The target is an acylphosphatase from unclassified Elusimicrobiota, possibly a single domain of the protein.

Target sequence: MMRLKLRISGSVQGVGYRFFMQGLARRQDLTGWVRNCSNGDVETEAQGQKERLEDFILQLEKGHPWAQVSKIMREPLPEKILEKGFEIRF

Starting nanobody (VHH), numbered sequentially along the chain: QVQLVESGGSLVQPGGSLRLSCAASGRTFSIVFVGWFRQAPGKEREFVAAIFPFIDLTNYADSAKGRFTLSRDNTKNTVYLQMNSLKPDDTAVYYCAALPADSEGVREEDNFYWGQGTQVTVSS

A model of the two together, with the target as the first chain:
Amino acid sequence: MMRLKLRISGSVQGVGYRFFMQGLARRQDLTGWVRNCSNGDVETEAQGQKERLEDFILQLEKGHPWAQVSKIMREPLPEKILEKGFEIRF
Amino acid sequence: QVQLVESGGSLVQPGGSLRLSCAASGRTFSIVFVGWFRQAPGKEREFVAAIFPFIDLTNYADSAKGRFTLSRDNTKNTVYLQMNSLKPDDTAVYYCAALPADSEGVREEDNFYWGQGTQVTVSS
Repeated sequence: MMRLKLRISGSVQGVGYRFFMQGLARRQDLTGWVRNCSNGDVETEAQGQKERLEDFILQLEKGHPWAQVSKIMREPLPEKILEKGFEIRF
Repeated sequence: QVQLVESGGSLVQPGGSLRLSCAASGRTFSIVFVGWFRQAPGKEREFVAAIFPFIDLTNYADSAKGRFTLSRDNTKNTVYLQMNSLKPDDTAVYYCAALPADSEGVREEDNFYWGQGTQVTVSS
């Protein structure tokens, strides 16, 4: 079980990316949240099993045909106890 | 211009089943997702289920898992929501929503095409 902060850069807003991320996260049993940043990036915190997080990141990078991801930065974070669900923040 | 037409809403008894349909017409470009939202009186509109065709991904709200099944007929541009084991708490107006691939704007919800809704009432 690990937690990551991800910052996703590129042409990633306005293409349903946050709903796509929520669906992927739920399929992989990840908890956390996602939001759009004012500079056009998408930011997320995701928590779950390492292998599932790696698959999630791969799909974030390559799995959305209408998003153009130029960079994903990752930062390890402390785990959150009792976190449930994966929500979209506005 | 995409038009979404929902059908299938009705009055059913608790424990019953109902199938909602959402037919899309108009513009023919790619769709990021098609799905269902619902709004009960005095509550905010909430997500129910969506399908993302490009990765064959279906996502369900926790309230829908195990009871509702979303499916799509590509030949008819139609998405179906099969609702089983209905409860009074499922009473709401159900809205079909679609997000086209050429959407612009900061909030995805602002770019959704919405149907007019179909009423589902679960009561004895």

All structures and binding outcomes here are computed predictions, not measurements.

## Trial 1: N59L and A101Y

The binder's Asn59, in CDR2, lies against target Gly23 and hydrogen-bonds to Arg26, while Ala101 in CDR3 touches target Trp66. Following N59L and A101Y, the binder is predicted to bind far less tightly. No reliable pose emerges. Either losing a polar group or crowding the tryptophan could be responsible.

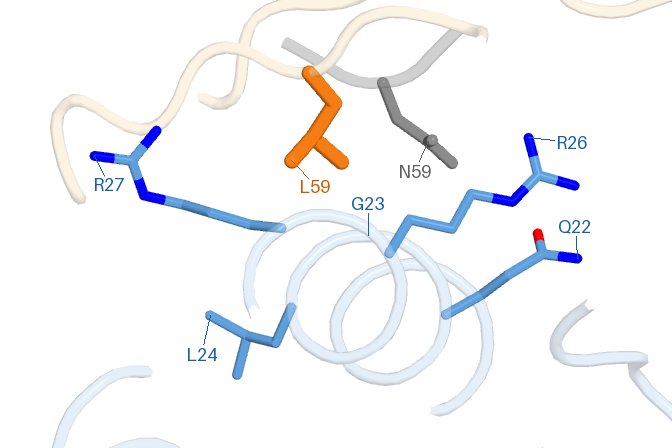
N59L near target Gly23 and Arg26, with the old side chain gray, the new one orange and target residues blue. These views use one predicted model apiece and draw its polar contacts as dashes; the text follows the consensus of the predictions, so the two can differ.

## Trial 2: R107G, E108P and E109D

In CDR3, Arg107 has no lasting contact, Glu108 rests on target Gly16 and Phe19, and both Glu108 and Glu109 form salt bridges with target Arg18. The three mutations make predicted binding about the same, and the starting design remains the running best. Pro108's backbone hydrogen-bonds to target Asn36, Asp109 only grazes Arg18 and Asn36, and Gly107 stays free. The salt bridges appear dispensable, or their loss is offset.

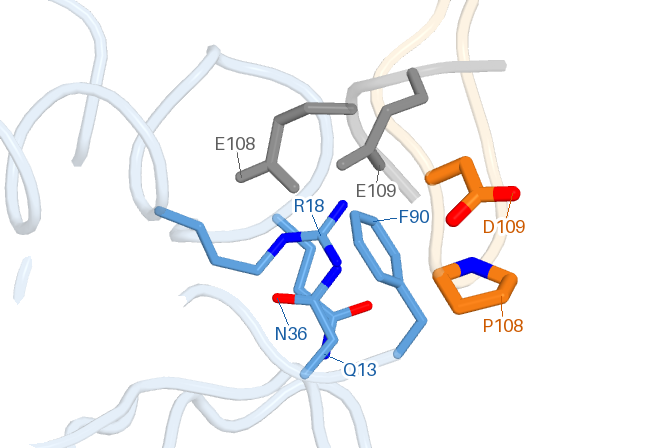
E108P and E109D near target Arg18 and Asn36, with the old binder laid onto the new pose.

## Trial 3: S103T and G105K

Ser103 and Gly105 in CDR3 each brush target Gly14. On a first reading of the prediction, S103T with G105K seems neutral for binding, and neither is kept. Thr103 hydrogen-bonds to the Gly14 backbone, while Lys105 remains peripheral. A bond at the edge may gain little over one to water.

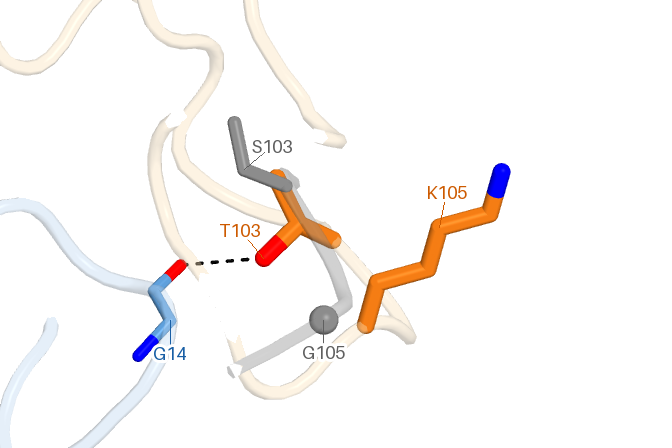
S103T and G105K beside target Gly14.

## Trial 4: V32I, F33L and F54L

In CDR1, Val32 touches target Trp66 and Phe33 touches target Phe19, while Phe54 in CDR2 meets target Phe20, His64, Pro65 and Trp66. The variant's predicted grip tightens, and it becomes the running best. Ile32 now also reaches target Val15, and Leu33 retains Phe19. Leu54 keeps only Pro65 and Trp66, but neighbouring Ile55 gains Pro65. Aliphatic side chains may fit this hydrophobic surface better, although this trial cannot apportion the credit.

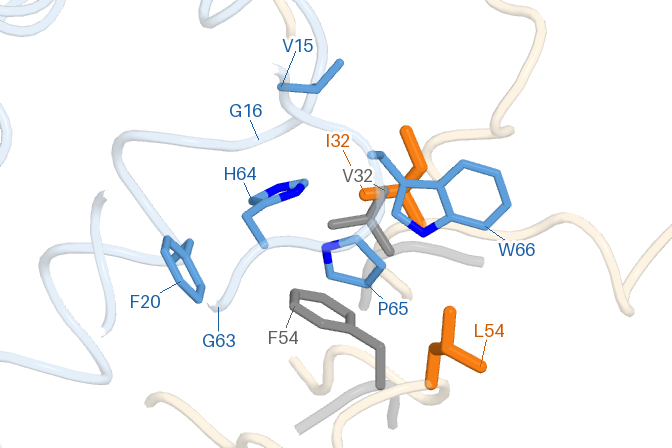
F54L and V32I among target Val15, Phe20, Pro65 and Trp66.

## Trial 5: E108N and N111E

Glu108 in CDR3 now contacts target Gly14 and Gly16, hydrogen-bonds to the latter's backbone and pairs with Arg18, whereas Asn111 scarcely reaches Gly14. The variant's modelled grip is tighter than before, and both mutations are carried forward. Asn108's backbone bonds to target Asn36, and Glu111 makes no steady contact. The binder's unchanged Asp110 takes over the Arg18 salt bridge and bonds to the backbones of target Val15 and Gly16, suggesting that the benefit comes from a rearranged loop.

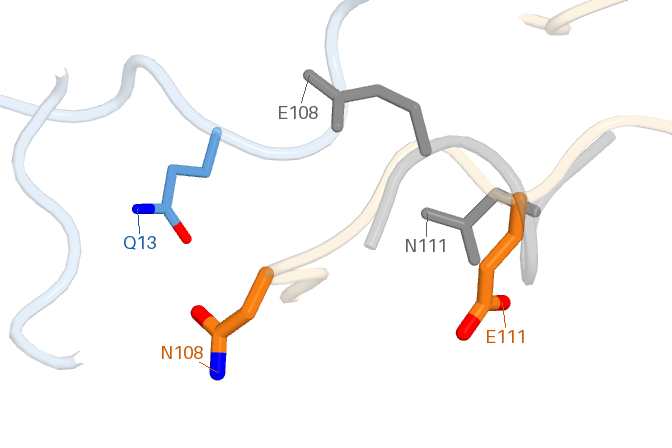
E108N and N111E near target Gln13, with the old binder laid onto the new pose.

## Trial 6: A101I and R107K

In CDR3, Ala101 sits against target Trp66, and Arg107 now hydrogen-bonds to the backbone of target Gly14. With A101I and R107K, the binder is expected to bind much less tightly, and both are dropped. Its placement is too uncertain to yield contacts. Isoleucine may be too bulky beside the tryptophan, though the lysine cannot be excluded as a cause.

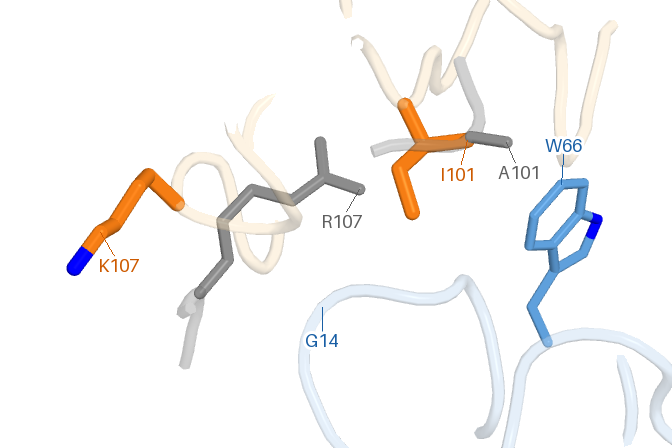
R107K and A101I with target Gly14 and Trp66.

## Trial 7: F52L and N59G

In CDR2, Phe52 covers target Gly16, Phe19 and Phe20. The binder's Asn59 now lies along target Gln22 and Gly23, hydrogen-bonding to Gln22 and the Phe19 backbone. F52L with N59G makes predicted binding far weaker, and the pair is discarded. There is no dependable pose. Removing an aromatic ring and a polar side chain together probably strips too much support from the target helix.

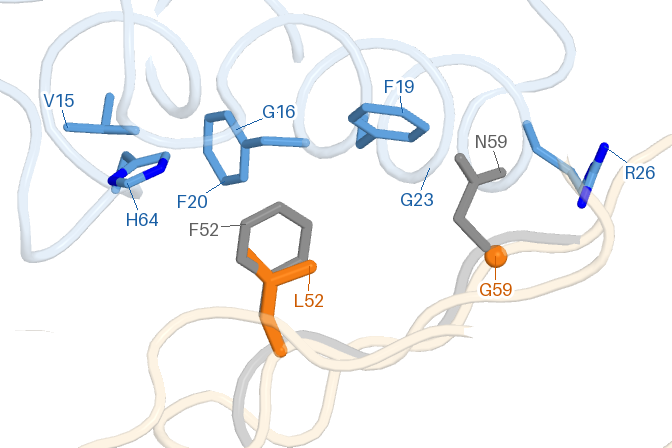
F52L and N59G near target Phe19, Phe20 and Gly23, with the variant laid onto the earlier design's pose.

## Trial 8: G105R and R107K

Gly105 in CDR3 has no persistent contact, and Arg107 bonds to the target's Gly14 backbone. At first glance, G105R with R107K seems to help predicted binding, and this variant becomes the running best. Arg105 stays clear of the target and Lys107 only skims Gln13 and Gly14, so the contacts do not explain the gain. Lysine's acceptance here does point to A101I as the likelier problem in trial 6.

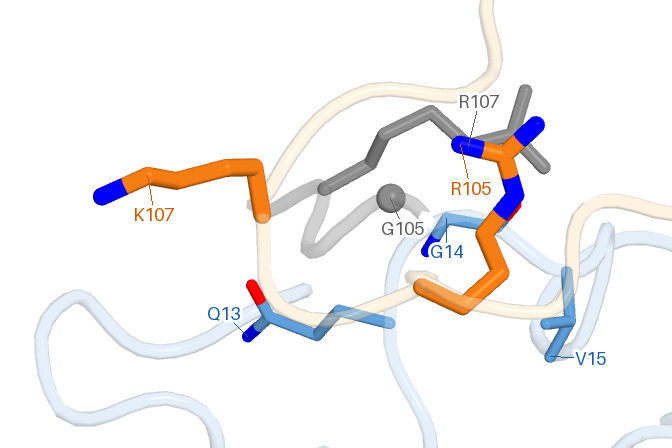
R107K and G105R near target Gln13, Gly14 and Val15.

## Trial 9: L99R and A101L

Leu99 and Ala101 in CDR3 rest on target Val15 and Trp66, respectively. The modelled grip of the L99R and A101L variant loosens sharply, and neither mutation is retained. No convincing pose is found. Arginine may bury a charge against valine, and leucine may overfill the space by Trp66. Each enlargement of Ala101 has accompanied a large loss, though always alongside another mutation.

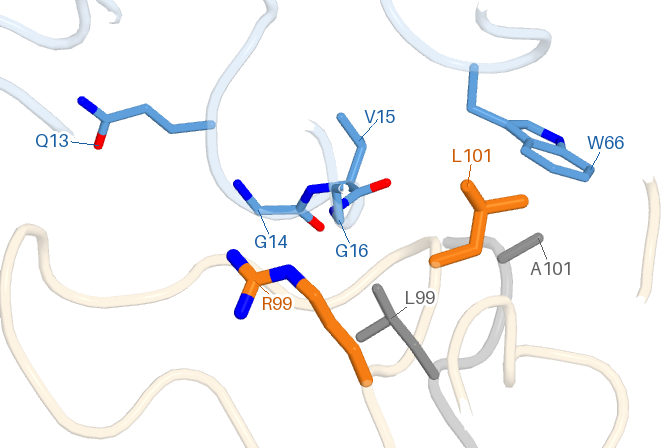
L99R and A101L with target Val15 and Trp66.

## Trial 10: I32L, I55F and L57H

Ile32 in CDR1 contacts target Val15 and Trp66. In CDR2, Ile55 meets target Phe20 and Pro65, and Leu57 meets Phe20 and Leu24. The variant's predicted grip is far looser than before, so the running best stands. The binder cannot be placed with confidence. Two new rings, one polar, and a differently branched side chain plausibly disrupt close hydrophobic packing, but their effects cannot be separated.

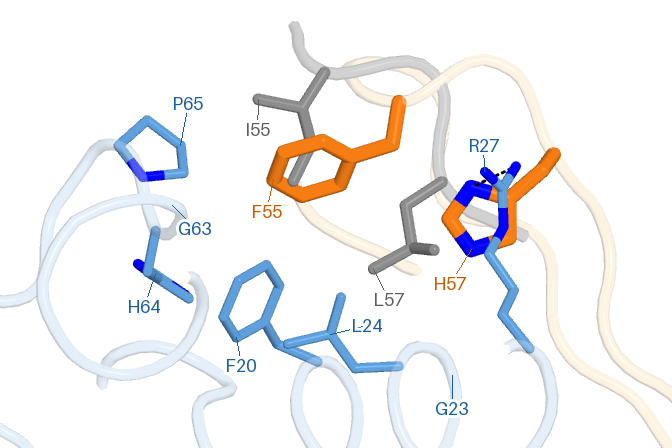
I55F and L57H near target Phe20, Leu24 and Pro65.

## Trial 11: L57I

Leu57 in CDR2 nestles against target Phe20 and Leu24. Following L57I, the binder is predicted to bind far less tightly, and leucine stays. Ile57 keeps both partners and adds target Gly23 and Arg27, while the binder's Asn108 gains target Gln13. These contacts do not account for the loss. Branching closer to the backbone may strain the loop or its fit against the helix.

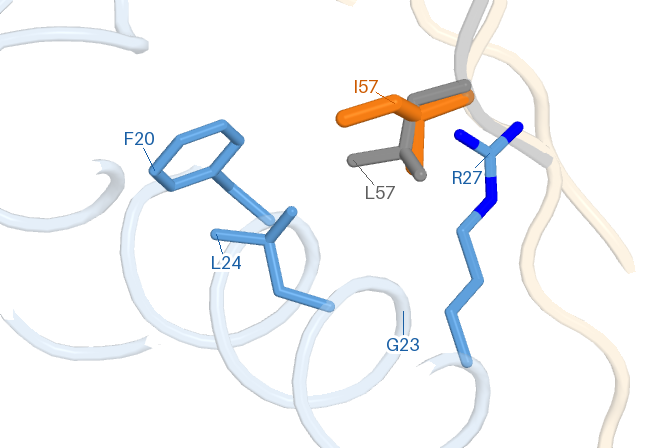
L57I with target Phe20, Gly23, Leu24 and Arg27.

## Trial 12: L54F

Leu54 in CDR2 lies on target Pro65 and Trp66. L54F, which restores the starting residue, makes computed binding much weaker and is not kept. Phe54 regains target Phe20 and His64, and Asn108 picks up target Gln13. However, Ile55 loses target Pro65, and Asn59 loses its bond to the target's Phe19 backbone. The ring seems to make its own contacts at its neighbours' expense, which supports a role for F54L in trial 4.

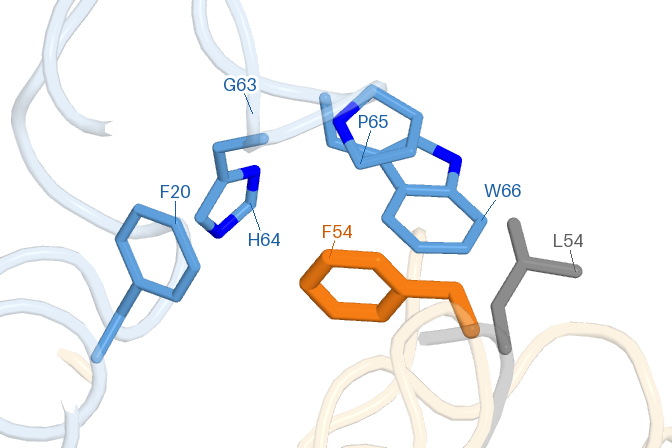
L54F with target Phe20, His64, Pro65 and Trp66.

## Trial 13: I32V and L54F

Ile32 in CDR1 spans target Val15 and Trp66, and Leu54 in CDR2 touches target Pro65 and Trp66. On a quick look, I32V with L54F seems to hurt predicted binding badly, and both are set aside. The shifts of trial 12 recur, and in addition Val32 loses target Val15 and Leu57 loses target Phe20. Since L54F alone causes a large drop, valine's share is unclear.

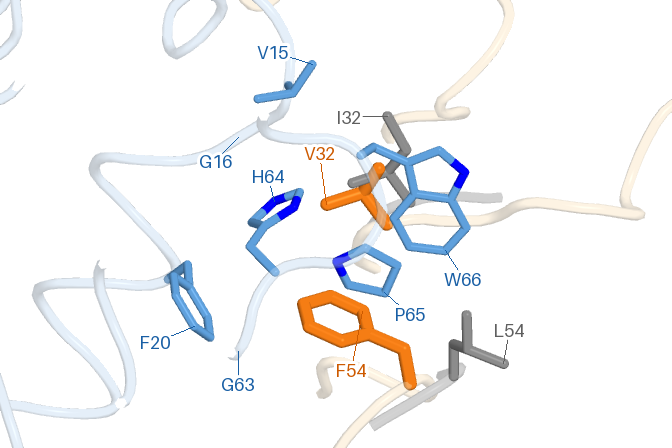
L54F and I32V with target Val15, Phe20, Pro65 and Trp66.

## Trial 14: N108L

Asn108 in CDR3 hydrogen-bonds through its backbone to target Asn36. The predicted grip of the N108L variant neither tightens nor loosens appreciably, and asparagine stays. Leu108 makes only glancing contact with target Gln13, Gly14 and Asn36. The backbone bond apparently matters little, and leucine finds no hydrophobic partner.

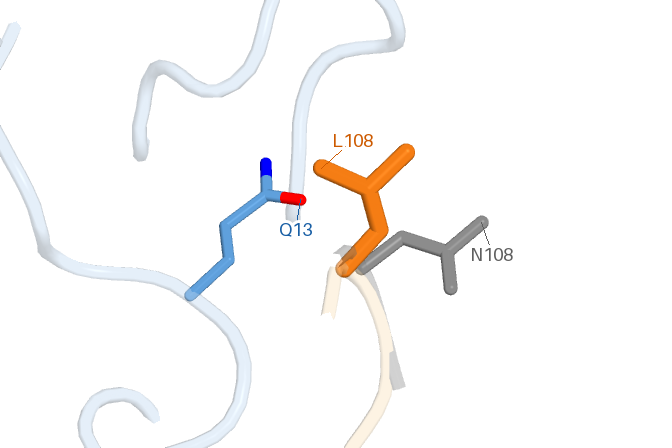
N108L beside target Gln13.

## Trial 15: N59T

Asn59 in CDR2 lies against target Gln22 and Gly23, with hydrogen bonds to Gln22 and the Phe19 backbone. The N59T variant's computed grip is tighter than before, making it the running best. Thr59 keeps the Gln22 bond, bonds to the Gly23 backbone and packs against Phe19, while Asn108 lets go of target Asn36. Threonine's hydroxyl and methyl probably suit a site that offers polar partners beside an aromatic ring.

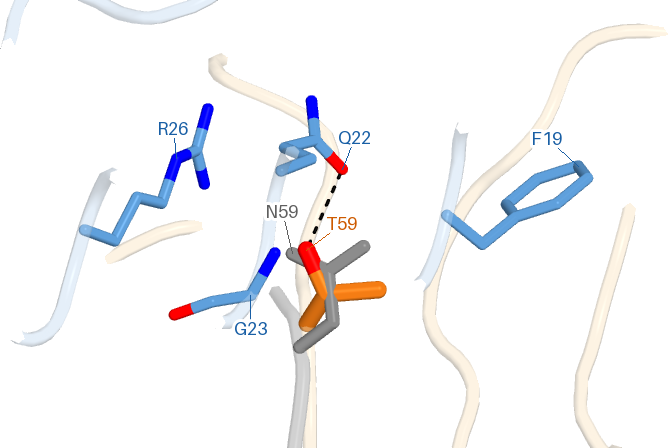
N59T with target Phe19, Gln22, Gly23 and Arg26.

## Trial 16: T59F

Thr59 in CDR2 touches target Phe19 and hydrogen-bonds to Gln22 and the Gly23 backbone. After T59F, the binder is expected to bind far less tightly, so threonine stays. Phe59 contacts Phe19 and Gly23 but forms neither bond. The binder's Phe47, Asp56 and Leu57 lose target Phe19, Arg27 and Gly23, respectively, although Asn108 gains target Gln13 and Asn36. The bulky ring likely pushes this region away from the helix.

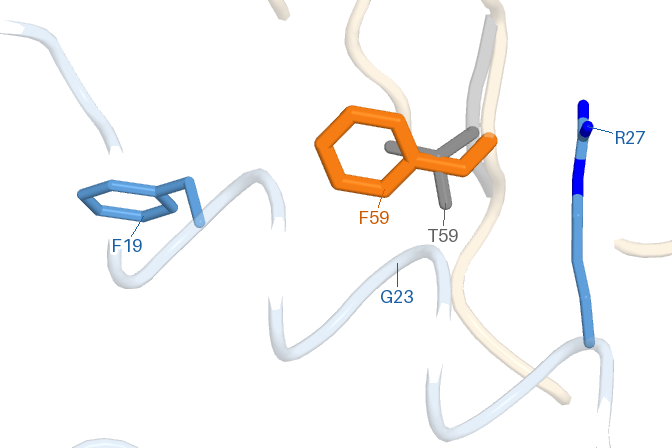
T59F near target Phe19, Gly23 and Arg27, with the old binder laid onto the new pose.

## What the predictions favor

The best design overall comes from trial 15 and carries V32I, F33L, F54L, N59T, G105R, R107K, E108N and N111E. It is predicted to bind far better than the starting nanobody, with a confidently modelled interface.

Final sequence: QVQLVESGGSLVQPGGSLRLSCAASGRTFSIILVGWFRQAPGKEREFVAAIFPLIDLTTYADSAKGRFTLSRDNTKNTVYLQMNSLKPDDTAVYYCAALPADSERVKNEDEFYWGQGTQVTVSS

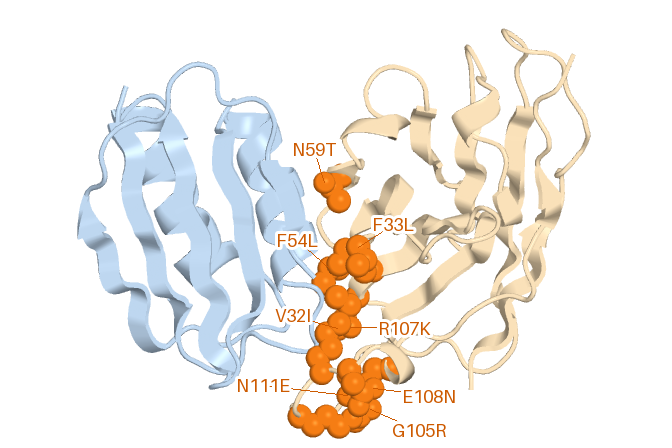
The final complex, with the target pale blue, the binder pale orange and side chains that differ from the start as orange spheres.

The predictions favor close hydrophobic cover of two adjoining target surfaces. On the helix, target Phe19 is surrounded by the binder's Leu33, Phe37, Phe47, Phe52, Thr59 and Phe112, and target Phe20 by Phe52, Ile55 and Leu57. On the loops, target Val15, Pro65 and Trp66 are met by the aliphatic Ile32, Leu54, Ile55, Leu99 and Ala101. Polar contacts complete the interface: Thr59 bonds to target Gln22 and Gly23, the backbones of Asp56 and Tyr60 bond to target Arg27 and Arg26, respectively, and Asp62 forms a salt bridge with Arg26.

Shape appears to matter more than the number of contacts. The predictions favor leucine at binder positions 54 and 57 and a small polar residue at 59, and they disfavor phenylalanine at 54 or 59 and isoleucine at 57. Less certainly, because these changes came only in combination, they argue against enlarging Ala101, charging position 99, shrinking Phe52 or placing a ring at 55. CDR3 positions 103 to 111 are more tolerant, and the changes there that improve predicted binding seem to act indirectly.